Client: My target is a cysteine methyltransferase, possibly one domain of it, from unclassified Candidatus Saccharibacteria. The site spans loops and neighboring helices, and my binder is a nanobody, numbered sequentially.

Target: MPNADFRVRVEKIISQLPADKVTTYGDVAALAGSAYASRVVGGIAHYGNPELPWHRLVNRRGGLAVGFPGGPDVQRQLLLQDGIQCIDNKVVNFEDLRWHPNFL

Starting binder: QVQLQESGGGLVQAGGSLRLSCAASGSIASMLYMGWYRQAPGKLRELVAAISISGGTYYADSVKGRFTISRDNAKNTVYLQMNSLKAEDTAVYYCNARKIEGGILVDYWGQGTQVTVSS

Computed backbone of the complex, before any changes:
Amino acid sequence: MPNADFRVRVEKIISQLPADKVTTYGDVAALAGSAYASRVVGGIAHYGNPELPWHRLVNRRGGLAVGFPGGPDVQRQLLLQDGIQCIDNKVVNFEDLRWHPNFL
Amino acid sequence: QVQLQESGGGLVQAGGSLRLSCAASGSIASMLYMGWYRQAPGKLRELVAAISISGGTYYADSVKGRFTISRDNAKNTVYLQMNSLKAEDTAVYYCNARKIEGGILVDYWGQGTQVTVSS
Repeated sequence: MPNADFRVRVEKIISQLPADKVTTYGDVAALAGSAYASRVVGGIAHYGNPELPWHRLVNRRGGLAVGFPGGPDVQRQLLLQDGIQCIDNKVVNFEDLRWHPNFL
Repeated sequence: QVQLQESGGGLVQAGGSLRLSCAASGSIASMLYMGWYRQAPGKLRELVAAISISGGTYYADSVKGRFTISRDNAKNTVYLQMNSLKAEDTAVYYCNARKIEGGILVDYWGQGTQVTVSS
């Protein structure tokens, strides 16, 4: 189990995610200091503060989460509300929309 | 359109308990999230607890271990059990529901119920 400091760092990183960008479990894990903890990031997202943009967290190929609350179609609809299109549960233009923060 | 009505607020001694209820005018089974926010005078409204359509719960760090959110779909009601209350829990508590309607995320709010914790 990650310690409370890892969860806090993950939540802070997600809070900085721009409205027109997506990120991945692996990218967030690396930014939070444990590059191999991408599954732990998924667990944090599952129980995370719903005011944070967890719907913009996708897998390394831009794929939506099967376990998203209400299913991946709900995640797709939330992404569309942000102007981010998905086809077959994958973000369209994923590599262009993938967030590359400069603060590290 | 869904209406939310809170009840169960009041004055309670520090260390005591209250149970807030939020009755919805329609089904809550399709709500992506049901939650409780609170606002103390001069402060921003903050999320206290939420429960997702999948049953996952979230709690603010300030209330973890003391507050429990639950839902009863048969009664279209969401509860907040508040134990070990502290003076800093004094606030107006608002029920919130979030639903996708026509592809758009919509929030519904109750009118609020006052919780006052005396020492």

Consultant: Nothing here has been made or tested, so structures and binding effects alike are predictions. The site includes the target's G48–E51 and G67–G70 loops, with helical H46, Y47 and V74–Q81 nearby. Each step is compared with the parent sequence, the best design so far.

Client: Take T57->N, Y58->F and L105->I. In CDR2, T57 grazes target Y47 and Y58 lies against target G48, N49 and P50. In CDR3, L105's backbone hydrogen-bonds to target Q81. How does the interaction change?

Consultant: It is predicted to diminish. N57 and F58 keep similar contacts, and I105 trades its bond for packing against target L78 and Q81. Binder R98 also loses its bond to the target P50 backbone. Those missing bonds may explain the decline.

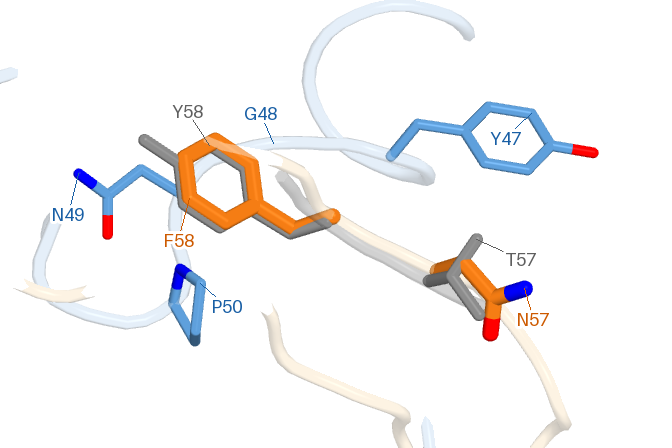
Y58->F and T57->N beside target Y47–P50, with old side chains gray, new ones orange and target residues blue. Only one of the repeated predictions is pictured each time, with dashes for its possible hydrogen bonds; the description keeps to bonds found in a majority of the models.

Client: Do Y58->L and L105->N, at those same loop and Q81 contacts, gain or lose affinity?

Consultant: They lose a great deal of predicted affinity, and no reliable pose emerges. Leucine may cover the loop less well than a flat ring, though N105 could also be responsible.

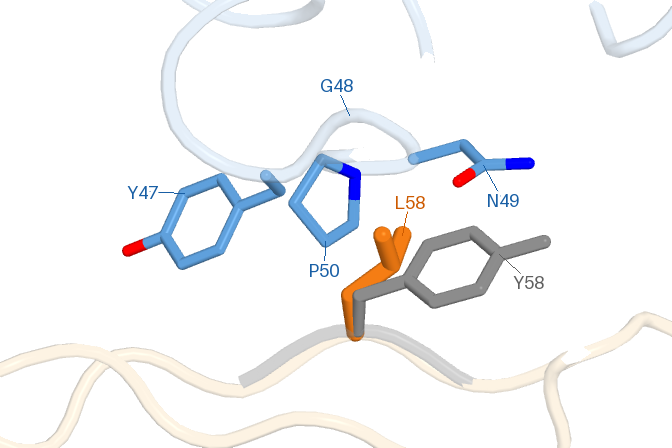
Y58->L laid onto the parent's pose, beside target Y47–P50.

Client: S54 in CDR2 brushes target P69 and G70, and R98 in CDR3 bonds to the target P50 backbone. What happens with S54->W and R98->N?

Consultant: Predicted affinity falls sharply, with the binder's placement uncertain. Tryptophan may crowd the loop, while asparagine lacks arginine's reach and charge.

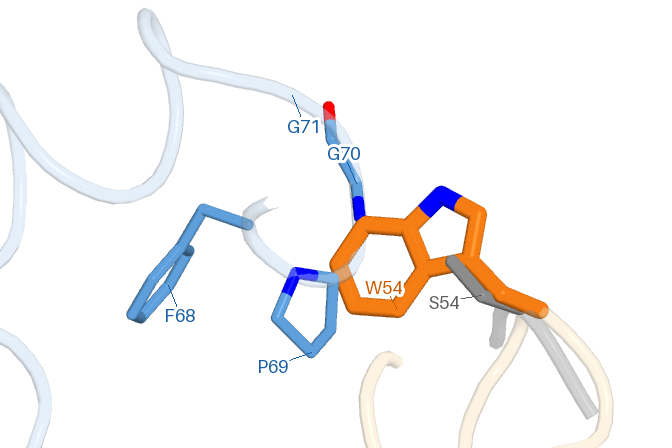
S54->W laid onto the parent's pose, beside target F68–G71.

Client: Y58 and R98 both touch target P50. Do Y58->M and R98->V make a better or worse binder?

Consultant: A much worse one, by prediction, with no dependable pose. Losing the ring, the positive charge near target E51, or both could account for it.

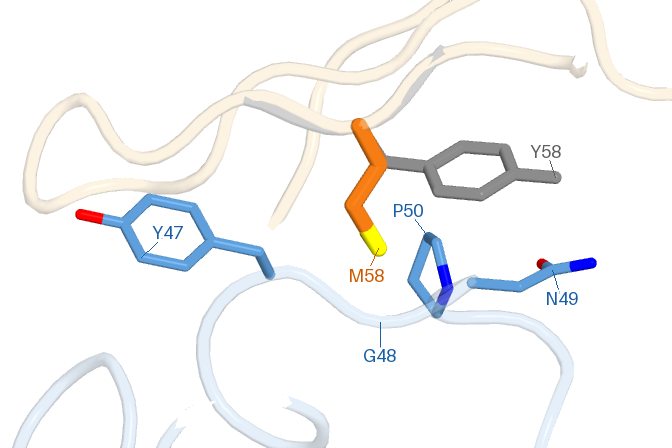
Y58->M laid onto the parent's pose, beside target Y47–P50.

Client: Would S54->N and G56->I bind more weakly or more strongly? S54 skims target P69 and G70, while G56, also in CDR2, has no lasting contact.

Consultant: More strongly, the prediction says. I56 packs against target H46 and Y47, and N54 lightly touches G67–G70. Isoleucine plausibly covers ring surfaces that glycine leaves bare, though the swaps are not separated. Both enter the parent sequence.

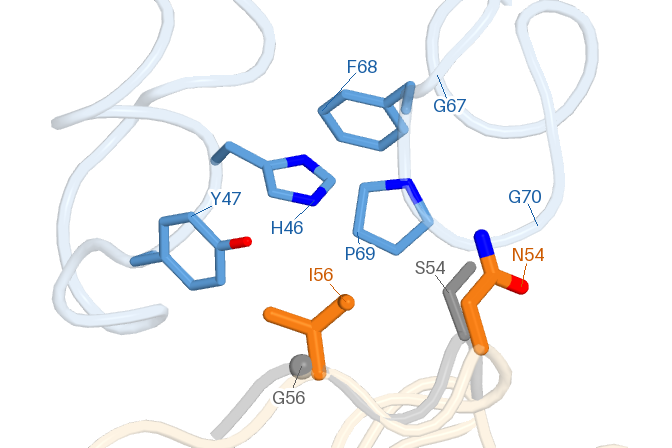
S54->N and G56->I beside target H46, Y47 and G67–G70.

Client: S52 in CDR2 grazes target P69, and I104 in CDR3 grazes Q81. L105 now rests on target L78 as well as bonding to Q81. Would S52->Y, I104->L and L105->S strengthen binding?

Consultant: No, it is expected to weaken. Y52 packs on target P50 and P69, but binder Y33 loses P69. L104 and S105 only brush Q81. Binder G103 gains backbone bonds to target Q77 and Q81, apparently too little to offset the lost packing.

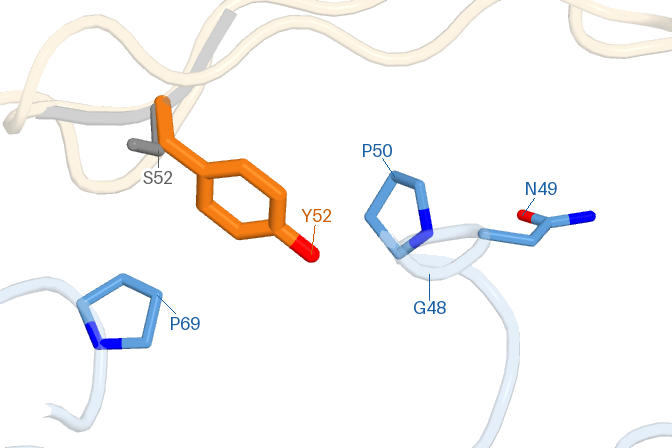
S52->Y beside target G48–P50 and P69.

Client: How do S52->K, Y58->N and L105->T alter the interaction? The old residues meet target P69, G48–P50, and L78 with Q81, respectively.

Consultant: It is greatly diminished in the prediction. K52 bonds to the target backbone at H46 and G48, N58 to that of Y47, and T105 to Q81. Yet Y33 again loses target P69, and position 105 loses L78. Extra hydrogen bonds seem a poor substitute for nonpolar packing here.

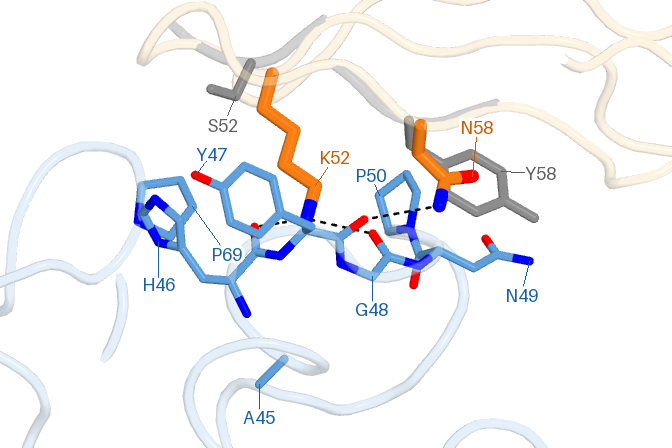
Y58->N and S52->K beside target A45–P50 and P69.

Client: Y33 in CDR1 packs on target P50 and P69, I56 on H46 and Y47, and Y58 on G48–P50. Do Y33->V, I56->Y and Y58->N gain or lose affinity?

Consultant: They lose predicted affinity, and the binder docks differently. V33 meets target V74, Y56 grazes G70, and N58 bonds to the F68 and G70 backbone. The original side chains may together anchor the parent's orientation.

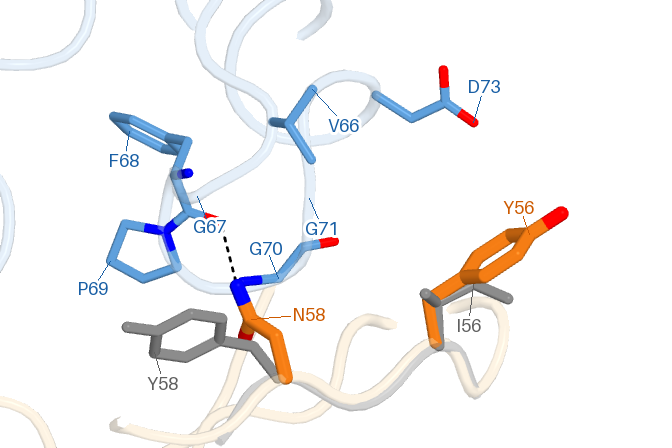
Y58->N and I56->Y beside target V66–G71 and D73, with the old binder laid onto the new pose.

Client: What happens with Y33->V, Y58->G and R98->P? Both tyrosines press on target P50, while R98 now only brushes P50 and E51.

Consultant: Computed affinity drops steeply, and no convincing pose remains. Aromatic rings pack well against proline, so removing both is a plausible cause. P98 may also distort CDR3.

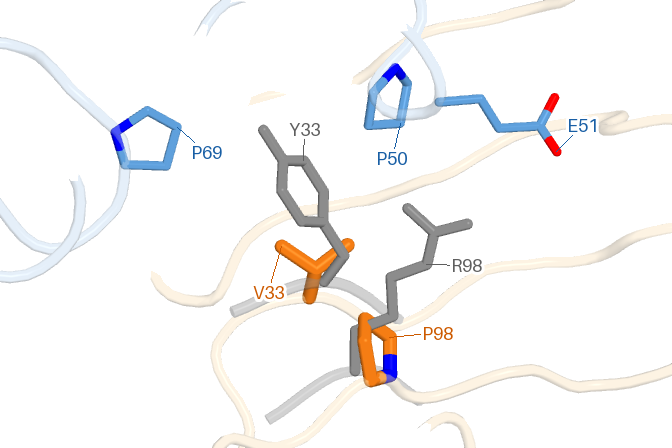
Y33->V and R98->P laid onto the parent's pose, beside target P50, E51 and P69.

Client: N54 skims target G67–G70, Y58 covers G48–P50, and R98 grazes P50 and E51. Is the binder better or worse with N54->H, Y58->N and R98->L?

Consultant: Far worse, as modelled, without a trustworthy pose. Ring and charge again disappear together, so H54's part is unclear.

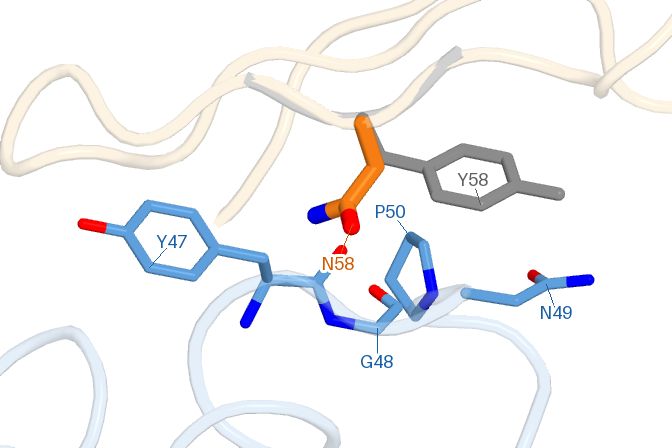
Y58->N laid onto the parent's pose, beside target Y47–P50.

Client: Would Y58->H and G103->N bind more weakly or more strongly? Y58 lies on target G48–P50, and G103 in CDR3 brushes Q77 and Q81.

Consultant: More weakly, by prediction. H58 keeps the packing and bonds to the target's Y47 and N49 backbone, while N103 makes only light contact. However, framework residues Y37 and L47 lose their hold on target E51, which may outweigh the gains.

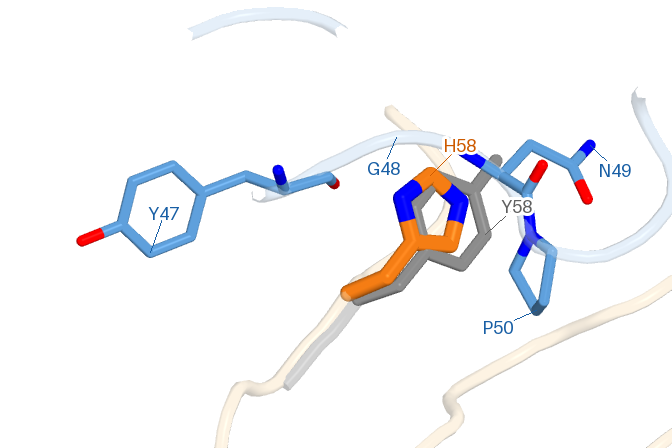
Y58->H beside target Y47–P50.

Client: L32 in CDR1 packs on target V74, I56 on H46 and Y47, and T57 grazes Y47. Would L32->K, I56->H and T57->I strengthen binding?

Consultant: No, it is predicted to weaken greatly, with no settled pose. Charged lysine and polar histidine probably suit these patches less well than the aliphatic residues they replace.

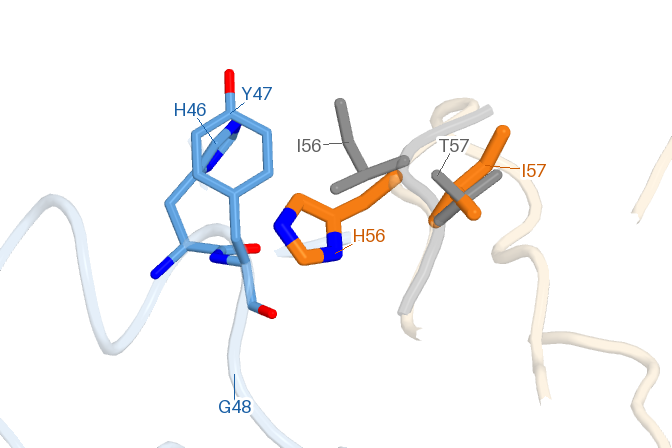
I56->H and T57->I laid onto the parent's pose, beside target H46–G48.

Client: How do T57->A and R98->K alter the interaction? T57 just reaches target Y47, and R98 just reaches P50 and E51.

Consultant: It is enhanced in the prediction, and both swaps join the parent sequence. A57 still grazes Y47, K98 has no consistent contact, and binder I100 loses target Q77, so the contacts do not explain the gain. Lysine does preserve the charge missing from the other replacements at 98.

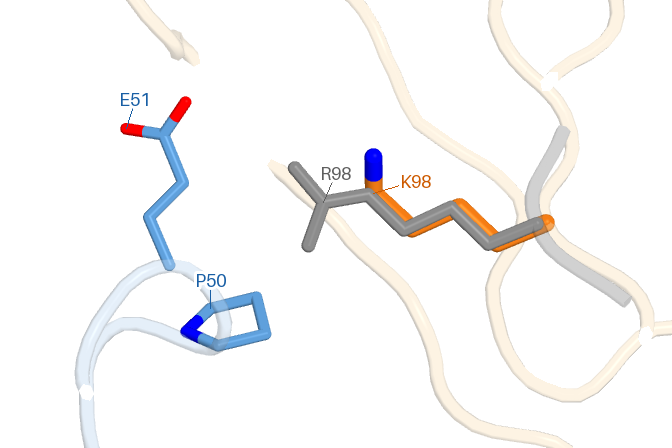
R98->K beside target P50 and E51.

Client: L32 packs on target P69 and V74, Y58 on G48–P50, and I100 in CDR3 on V74 and L78. Do L32->I, Y58->H and I100->L gain or lose affinity?

Consultant: They gain predicted affinity, and all are carried forward. I32 keeps its contacts, L100 adds target Q77, and H58 again bonds to the Y47 and N49 backbone. Binder N54 gains bonds to the target's G67 and F68 backbone, though L105 loses its Q81 bond. Histidine offers both a ring and polar atoms, but its earlier appearance in a losing step suggests that context matters.

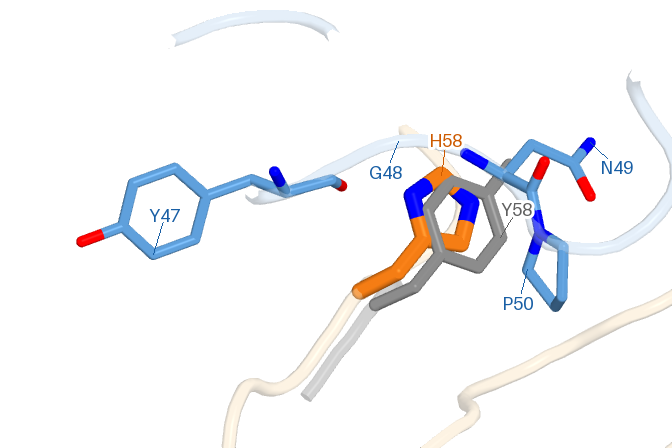
Y58->H beside target Y47–P50.

Client: S30 in CDR1 has no regular contact, and G103 skims target Q77, L78 and Q81. What happens with S30->N and G103->N?

Consultant: Predicted affinity holds about steady, so the parent sequence stays. N30 remains uninvolved. N103 packs on target Q77, L80 and Q81 while binder L100 loses Q77, perhaps an even trade.

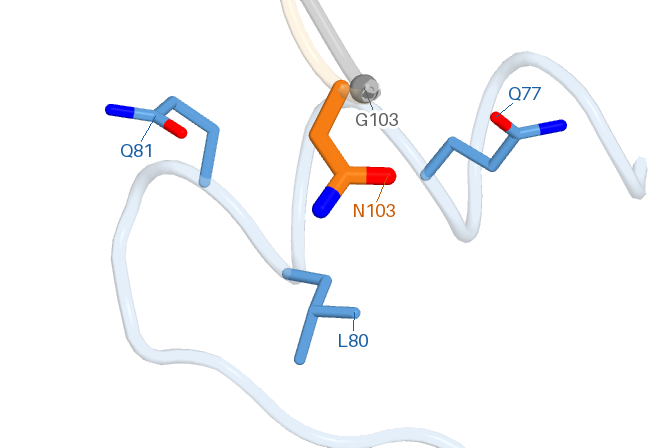
G103->N beside target Q77, L80 and Q81.

Client: Is the binder better or worse with S30->N and G102->S? S30 sits clear of the target, and G102 in CDR3 brushes its Q81.

Consultant: Neither; it is predicted to be comparable, and the swaps are not kept. N30 stays clear and S102 still brushes Q81, suggesting that both are peripheral.

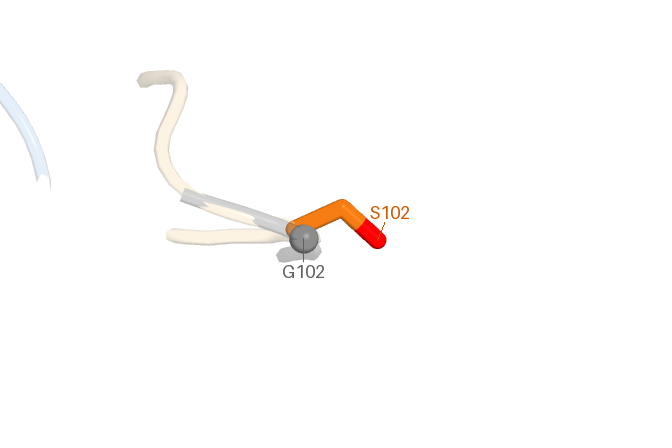
G102->S, with no target residue close enough to be drawn.

Client: Which design comes out best overall?

Consultant: The one carrying L32->I, S54->N, G56->I, T57->A, Y58->H, R98->K and I100->L. It is predicted to bind far better than the start, with a confidently modelled interface.

Final binder: QVQLQESGGGLVQAGGSLRLSCAASGSIASMIYMGWYRQAPGKLRELVAAISINGIAHYADSVKGRFTISRDNAKNTVYLQMNSLKAEDTAVYYCNAKKLEGGILVDYWGQGTQVTVSS

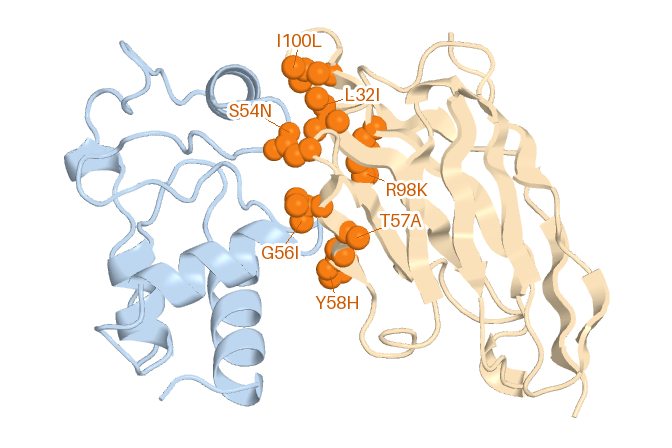
The final complex, with the target pale blue, the binder pale orange and side chains that differ from the start as orange spheres.

Client: What does this target want from a binder?

Consultant: The predictions favor nonpolar packing around target P50 and P69, supplied by binder Y33, I32 and I53, with a small residue at 52. They favor aliphatic side chains at 56, against target H46 and Y47, and at 100 and 105, against the V74–Q81 helix.

The exposed backbone of the target's loops suits N54 and a polar ring at 58. Position 98 appears to need a positive charge: in the final model, K98 forms a salt bridge with target E51. In the framework, Y37 hydrogen-bonds to E51 and D61 pairs with target R7.

The predictions disfavor bulk at 52 or 54, lysine at 32, removing the rings at 33 or 58, uncharged residues at 98, and trading packing for hydrogen bonds. Since the swaps always come in groups, each of these preferences is an inference.